# Designing a minibinder against an AlpA-family regulator

The target is a transcriptional regulator of the AlpA family from Rhodobacterales, and the sequence shown may be one domain of it.

Target sequence: MKEVTTDESPFLSVSQLAERYGVSVDCIWRWKRKGSFPKAYKLSSGCTRWRVADIQAHENTLETCFVERLDFQIAC

Starting binder, 75 residues: SREDAFLEEFYSPLDDANTEILKSIVDSAKSGKEFVGKMKSSKNPVMRRNASIIEKYGMSSEIVFRKVKIYVSDQ

Structure prediction before any mutation:
């Protein structure tokens, strides 16, 4: 049974990220490998974590899906 | 969970170079048994250590082979 970390923790586990994004734990490991995801920290052996601040910054920079109506209205 | 601990121990130490070696082993193997056998006999110590991790957690060689295929895929 996994331990639930508090909302005030500055770090997120792989399991917490999987739940956050609605994806498998395997998917989180693959995102880490591909390099388009915030870097992880190894706090100790078997303890890979992500900083909440880095996750939030990543989310703030994510591009929205193509919005067809907005593109037509904003001619560049 | 025990599977989560396995995945962390297996993937956490992999840098890009070792991941490419892992991919080459996956691409050359036709079964989970062959995959694990190639990892155990690899000249790369990270591959040999990861083979030991499969045994440590009692993971099915076929399940691990399928998981690693996804992990190393370009998709």
């Amino acid at each position: 049974m996994k331990e639930v970390t508090t909302d005030e923790s500055p770090f997120l586990s792989v399991s917490q990220l999987a739940e956050r994004y609605g994806v498998s734990v395997d998917c989180i490991w693959r995102w880490k490998r591909k390099g388009s995801f915030p870097k992880a920290y190894k706090l100790s052996s078997g303890c890979t974590r992500w900083r909440v601040a880095d996750i939030q910054a990543h989310e703030n920079t994510l591009e929205t899906c193509f919005v067809e109506r907005l593109d037509f209205q904003i001619a560049c | 969970s025990r599977e989560d601990a396995f995945l962390e121990e297996f993937y956490s130490p992999l840098d890009d170079a070792n991941t490419e070696i892992l991919k080459s082993i996956v691409d050359s193997a036709k079964s989970g048994k062959e995959f694990v056998g190639k990892m155990k006999s690899s000249k790369n110590p990270v591959m040999r250590r990861n083979a030991s991790i499969i045994e440590k957690y009692g993971m099915s060689s076929e399940i691990v082979f399928r998981k690693v295929k996804i992990y190393v895929s370009d998709q």

Nothing below has been tested in the laboratory; the structures and the outcomes alike are computed predictions.

## Helices 1 and 5 across the target's W29

The first step makes three mutations, Y11P, Y71F and D74N. Introduced into the binder together, they give a predicted affinity that is heavily compromised, so the starting design remains the running best. In that design, Y11 on binder helix 1 packs against the target's W29. Y71, on binder helix 5, packs on the target's W29, R30 and R33, and its backbone hydrogen-bonds to R33. D74 makes a backbone hydrogen bond to the target's K34. The model gives no dependable placement for the variant, so its new contacts can't be read. Proline is a poor fit inside a helix, and that may account for part of the loss. The step doesn't separate the three mutations, though, and Y71F at least keeps its aromatic ring.

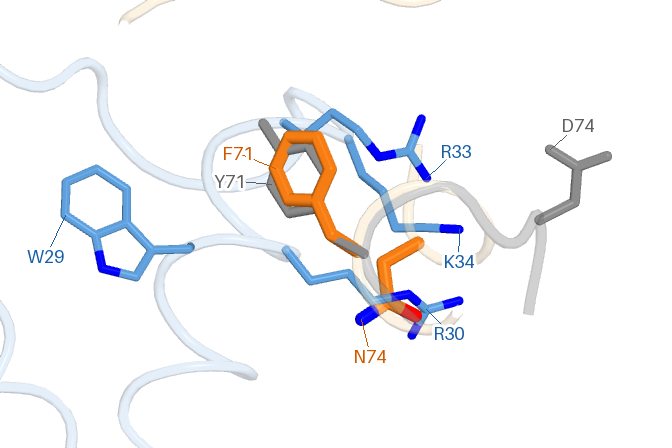
Close-up of Y71F and D74N laid onto the earlier design's pose, with the old side chains in gray, the new ones in orange and the target's W29, R30, R33 and K34 in blue. Only one of the repeated predictions is pictured each time, with dashes for its possible hydrogen bonds; the text follows the consensus of the predictions, so the two can differ.

The next step pairs E8Y with K67H. What happens to binding with these two is that it is predicted to go down, and by a wide margin; the running best stays as it was. E8 sits on binder helix 1, where it packs on the target's W29 and G46. Its side chain also hydrogen-bonds to the backbone of C47 and T48 and to the side chain of T48. K67, on binder helix 5, forms a salt bridge with the target's D26. The variant's pose is too uncertain to show what replaces these contacts. Tyrosine has no negative charge, and histidine is a weaker positive partner than lysine near neutral pH, so both mutations plausibly weaken polar anchoring. Which one matters more is unresolved.

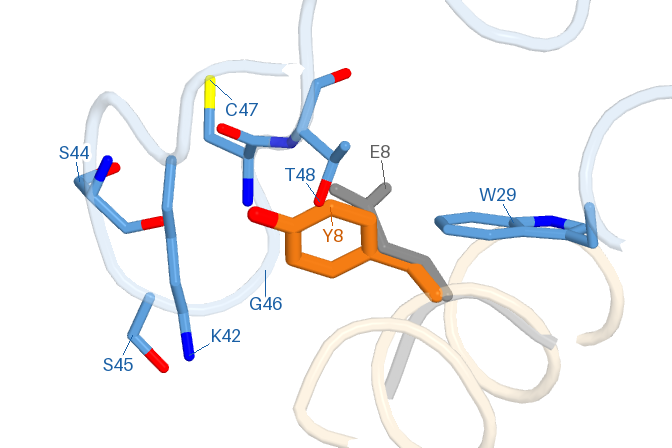
Close-up of E8Y laid onto the earlier design's pose, with the target's W29, K42, S44, S45, G46, C47 and T48.

## Around V25 and R33 of the target

Now a single mutation, L7W. Taken on its own, L7W appears to disfavor binding in the model, and it is not carried forward. L7 lies on binder helix 1 and packs on the target's V25, one greasy side chain against another. Tryptophan is also largely nonpolar, so polarity is unlikely to be the problem; its much greater bulk may be. The variant has no reliable pose to confirm this.

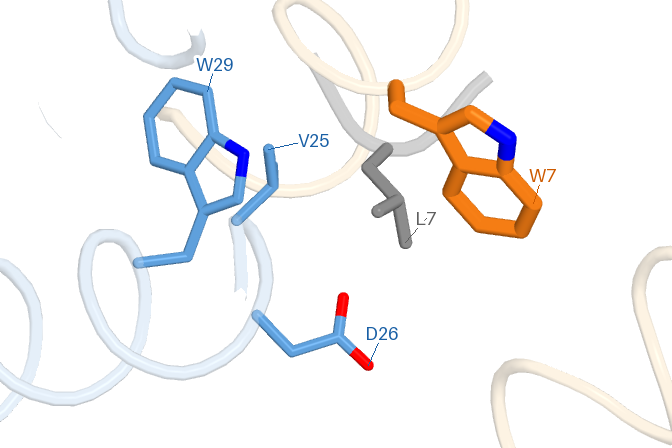
Close-up of L7W, with the target's V25, D26 and W29.

Back on binder helix 5, the following step makes Y71E and V72E. Introduced into the binder, the pair gives an affinity that is predicted to be badly compromised, and the running best is unchanged. Y71 is the residue that packs on the target's W29, R30 and R33, while V72 only grazes R33. Two acids beside two arginines might look attractive on charge alone. A likely cost is the tyrosine ring, since glutamate has no aromatic surface to set against W29. The new contacts can't be trusted, and the two mutations aren't separated.

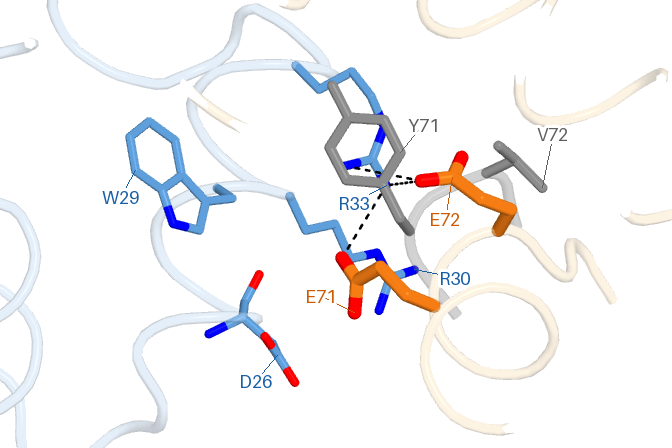
Close-up of Y71E and V72E, with the target's D26, W29, R30 and R33.

T19I is tried alone. What happens to binding with T19I is that it is predicted to go down, so T19 stays in the running best. T19 is on binder helix 2 and packs on the target's R33. Isoleucine is larger but purely aliphatic, and it may offer little to the charged end of an arginine. The model does not settle on a pose that would show how it sits.

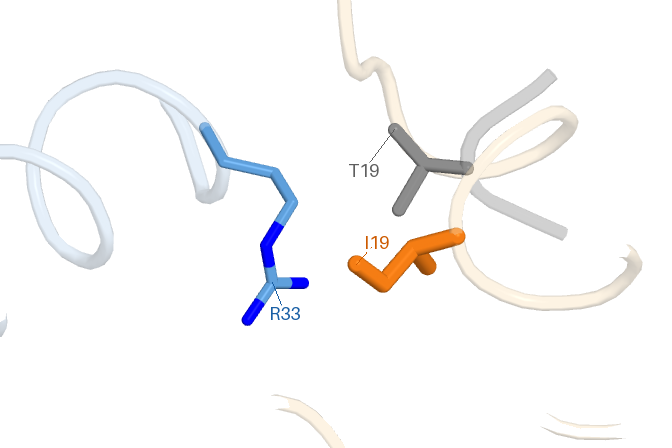
Close-up of T19I, with the target's R33.

The next step returns to binder helix 1 with L7H and E8S. Taken together, they appear to disfavor binding in the prediction, and neither is kept. L7H replaces the nonpolar partner of the target's V25 with a polar ring. E8S puts a small, neutral side chain where glutamate reached W29, G46, C47 and T48 of the target. Losing the acid may weaken the polar anchoring there, but the step doesn't isolate it, and the variant's own contacts remain unclear.

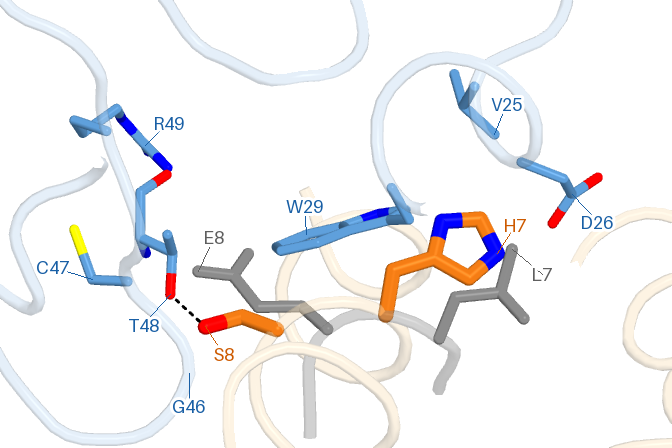
Close-up of L7H and E8S, with the target's V25, D26, W29, G46, C47, T48 and R49.

## Helix 4 and the strand-facing side of helix 1

The following mutation, N50L, lies on binder helix 4, away from the target. Introduced into the binder, N50L gives an affinity that is predicted to be improved, and L50 enters the running best. Neither asparagine nor leucine holds a steady target contact at this position. Elsewhere, E8 gains a salt bridge with the target's R49 but loses its hydrogen bond to the T48 side chain, and S12 no longer packs on W29. These mixed changes don't clearly explain the gain. An indirect effect through the binder's own packing is possible, but it isn't shown.

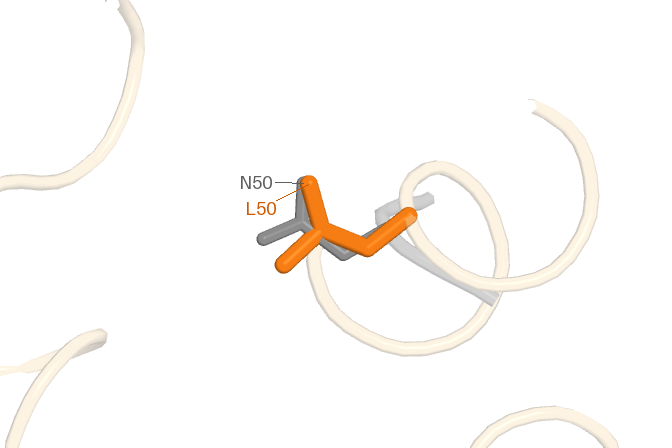
Close-up of N50L, where no target residue is close enough to be drawn.

With L50 in place, three mutations come together: L7Y, E8D and S73D. What happens to binding with this set is that it is predicted to go up, and all three join the running best. The pose shifts. Y7 has no steady contact where L7 packed on the target's V25, and D73 loses the hydrogen bonds S73 made to R30 and R33. D8 gives up the salt bridge with R49. It still hydrogen-bonds to the backbone of T48, regains a bond to that residue's side chain, and packs on W29, G46, C47 and T48. Nearby, E9 gains a hydrogen bond to S45, while S12 packs on W29 again and makes a backbone hydrogen bond to K32. The shift also moves the binder's E3 away from the target's D26, which may relieve a repulsion between like charges. The step can't say which mutation deserves the credit.

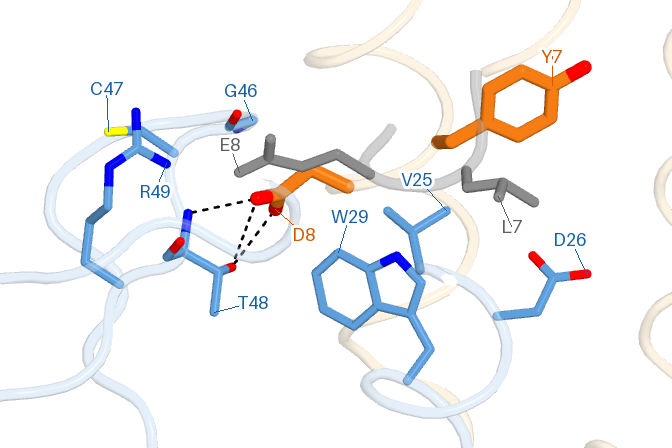
Close-up of L7Y and E8D, with the target's V25, D26, W29, G46, C47, T48 and R49.

## The acidic positions of helices 1 and 2

The next step combines D8E, T19I and M59I. Taken together, they appear to disfavor binding strongly in the prediction, and the running best keeps D8, T19 and M59. D8E restores the longer acid of the starting design. T19I again places an aliphatic side chain by the target's R33, and M59, in a binder loop, has no steady target contact. Because T19I alone was already unfavorable on an earlier background, it may contribute here, but the shares can't be divided. The pose is not dependable.

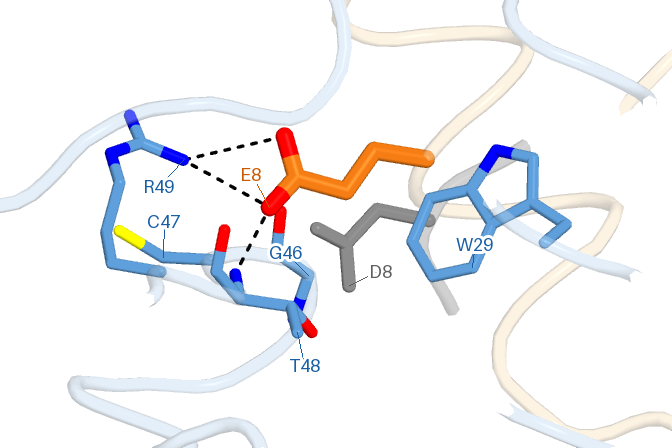
Close-up of D8E, with the target's W29, G46, C47, T48 and R49.

S12T follows, alone. Introduced into the binder, S12T gives an affinity that is predicted to be compromised, so S12 remains. Threonine still packs on the target's W29, but the backbone hydrogen bond to K32 disappears. D8 loses its packing on C47 and T48, and E9 its hydrogen bond to S45. New contacts from D4 to S15 and from Y11 to D26 don't make up for this in the prediction. The extra bulk of threonine may disturb how helix 1 sits.

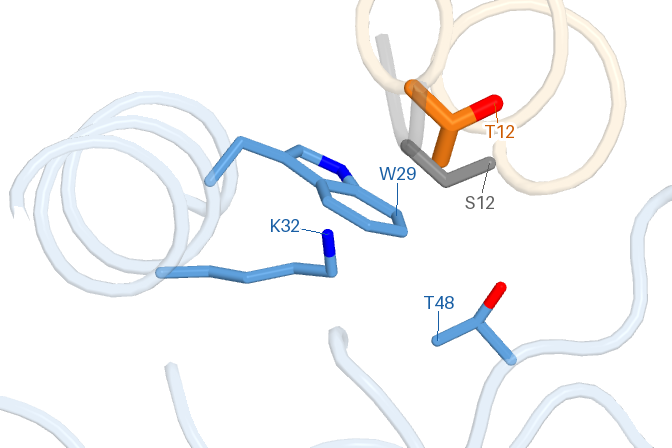
Close-up of S12T, with the target's W29, K32 and T48.

D16Q tests an acid on binder helix 2. What happens to binding with D16Q is that it is predicted to go down sharply, and D16 is retained. D16 forms salt bridges with the target's R33 and K34. Glutamine is polar but uncharged, so it cannot replace them, which probably explains much of the loss even though the variant's pose is unclear.

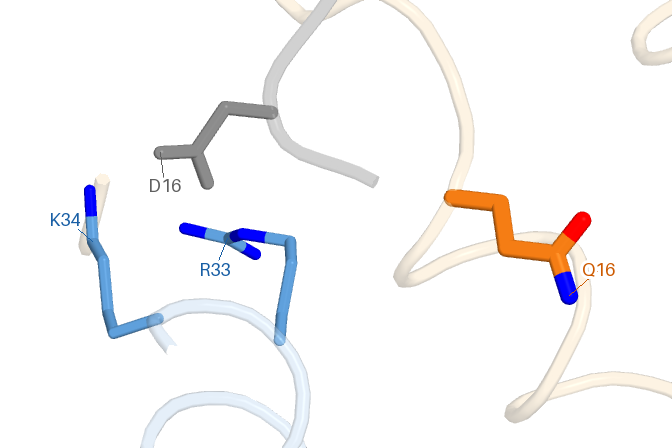
Close-up of D16Q laid onto the earlier design's pose, with the target's R33 and K34.

The next pair is D8Y and D15A. Taken together, they appear to disfavor binding by a large margin in the model, and the running best does not move. D8 holds the polar and packing contacts around W29, G46, C47 and T48 of the target, while D15, in a binder loop, only brushes R33. Tyrosine brings bulk and no negative charge to position 8, a plausible source of trouble. D15A also removes an acid, however, and no reliable pose separates the two.

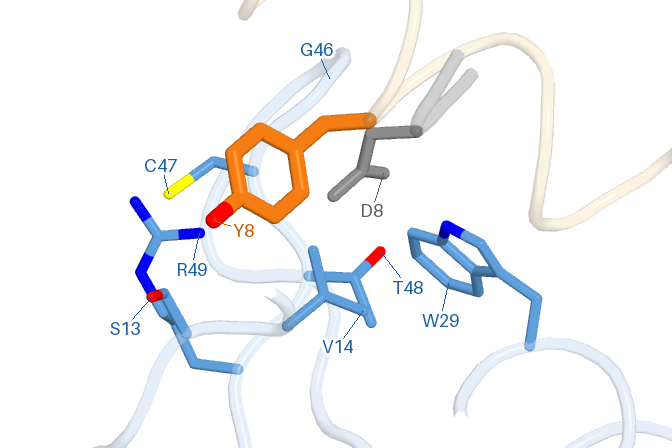
Close-up of D8Y laid onto the earlier design's pose, with the target's S13, V14, W29, G46, C47, T48 and R49.

D8E returns with S12G and I70L. Introduced into the binder, this trio gives an affinity that is predicted to be severely compromised, and it is set aside. Here the contacts can be read. E8 recovers the salt bridge with the target's R49 but loses packing on C47 and T48, and G12 has only glancing contacts. L70 gains a backbone hydrogen bond to R30, and residues 71 to 73 gain contacts with R33. The shifted pose also costs E9 its bond to S45 and D16 its salt bridges with R33 and K34. Losing those charge pairs may outweigh the gains, though the mutations aren't isolated.

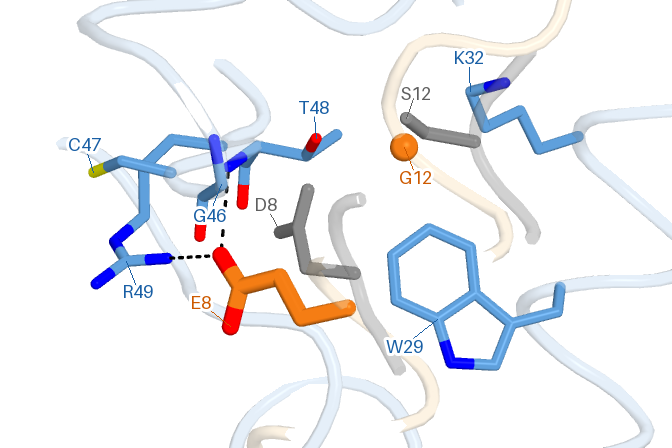
Close-up of D8E and S12G, with the target's W29, K32, G46, C47, T48 and R49.

## R33, D26 and the outer rim

The next step makes T19F and K67R. What happens to binding with this pair is that it is predicted to go up, and both mutations enter the running best. F19 packs on the target's R33, as T19 did, and R67 keeps the salt bridge with D26. Q75 now packs on R30, while Y71 and D74 lose contacts with that residue. An aromatic ring can stack favorably against an arginine, which isoleucine at this position could not do, so F19 may help. R67 was changed at the same time, so the gain can't be assigned to either one.

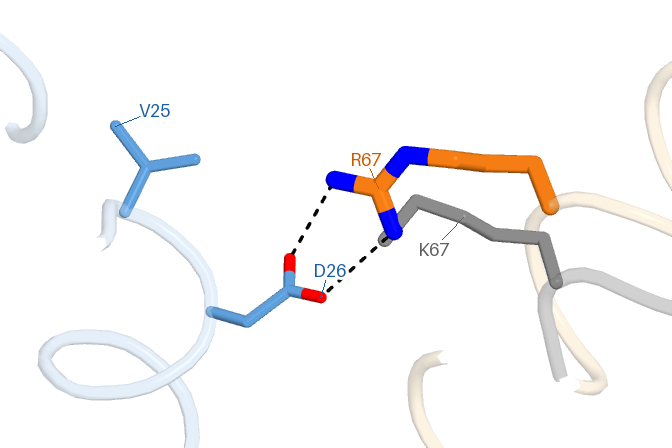
Close-up of K67R, with the target's V25 and D26.

R2K and A5M sit near the start of binder helix 1. Taken together, they appear to be binding-neutral in the prediction, and the running best is left as it is. R2 only grazes the target's M1, and K2 has no steady contact. A5 grazes G46, and M5 adds no more than a light touch on S45. With so little contact before or after, a flat result is unsurprising.

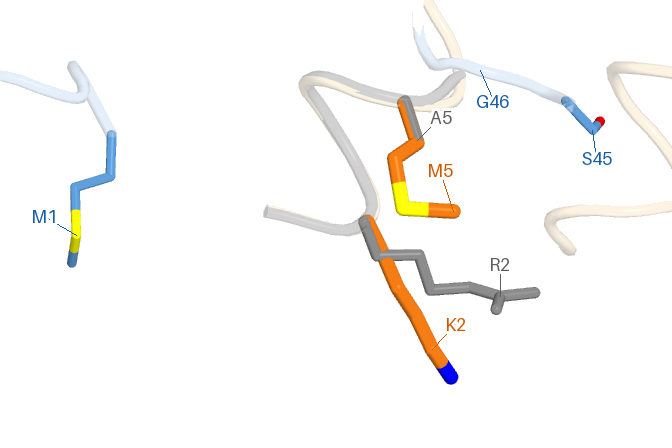
Close-up of R2K and A5M, with the target's M1, S45 and G46.

Another rim step makes E9Q, K56L and Y57W. Introduced into the binder, the three give an affinity that is predicted to be conserved, and they are not carried forward. Q9 keeps the hydrogen bond to the target's S45 but loses the packing on it. K56 and Y57, on binder helix 4, had only slight contacts with S45 and G46, and their replacements have none that hold steady. Glutamine's polarity may be enough at position 9.

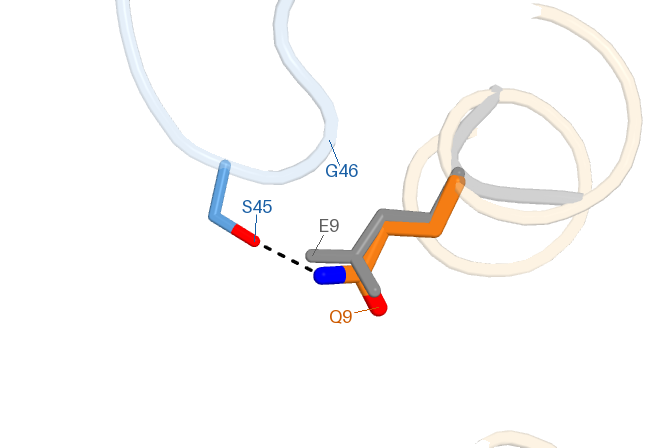
Close-up of E9Q, with the target's S45 and G46.

The overall best is therefore the design carrying N50L, L7Y, E8D, S73D, T19F and K67R, predicted to bind far better than the starting design.

Final binder: SREDAFYDEFYSPLDDANFEILKSIVDSAKSGKEFVGKMKSSKNPVMRRLASIIEKYGMSSEIVFRRVKIYVDDQ

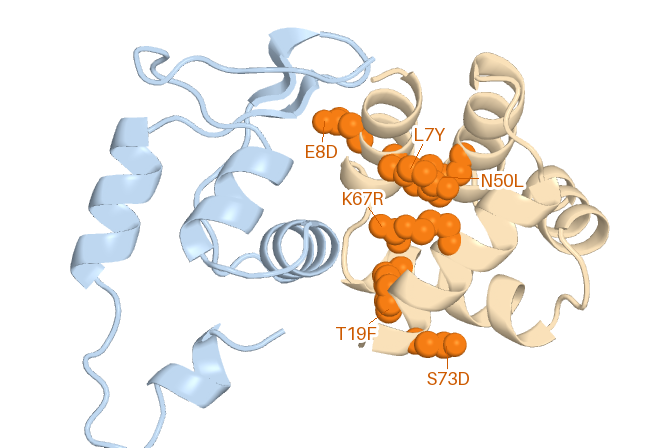
The whole final complex, with the target in pale blue, the binder in pale orange and the side chains that differ from the start as orange spheres.

## What this target wants from a binder

The predictions favor a binder that sets aromatic and acidic side chains around the target's W29 and its basic cluster, R30, R33 and K34. In the final model, Y11 and Y71 pack on W29. Glutamate at 71 and proline at 11 appear only in steps that lost badly, always with other mutations, so keeping both tyrosines is the cautious choice.

Position 16 has the clearest requirement: an acid facing R33 and K34, since the neutral D16Q alone is predicted to cost a great deal. Position 8 also seems to want an acid. Tyrosine and serine there accompany losses, and aspartate looks preferable to glutamate, although every comparison at this site involves other mutations. Position 12 favors serine; threonine alone is worse, and glycine fails in company.

Against R33, position 19 favors phenylalanine over isoleucine, with the caution that T19F arrived alongside K67R. Position 67 should stay positively charged to pair with D26. Position 7 disfavors tryptophan, while tyrosine is accepted as part of a winning set. N50L is favored without a contact to explain it. The rim positions 2, 5, 9, 56 and 57 tolerated the changes tried, so they offer room to vary but little predicted gain so far.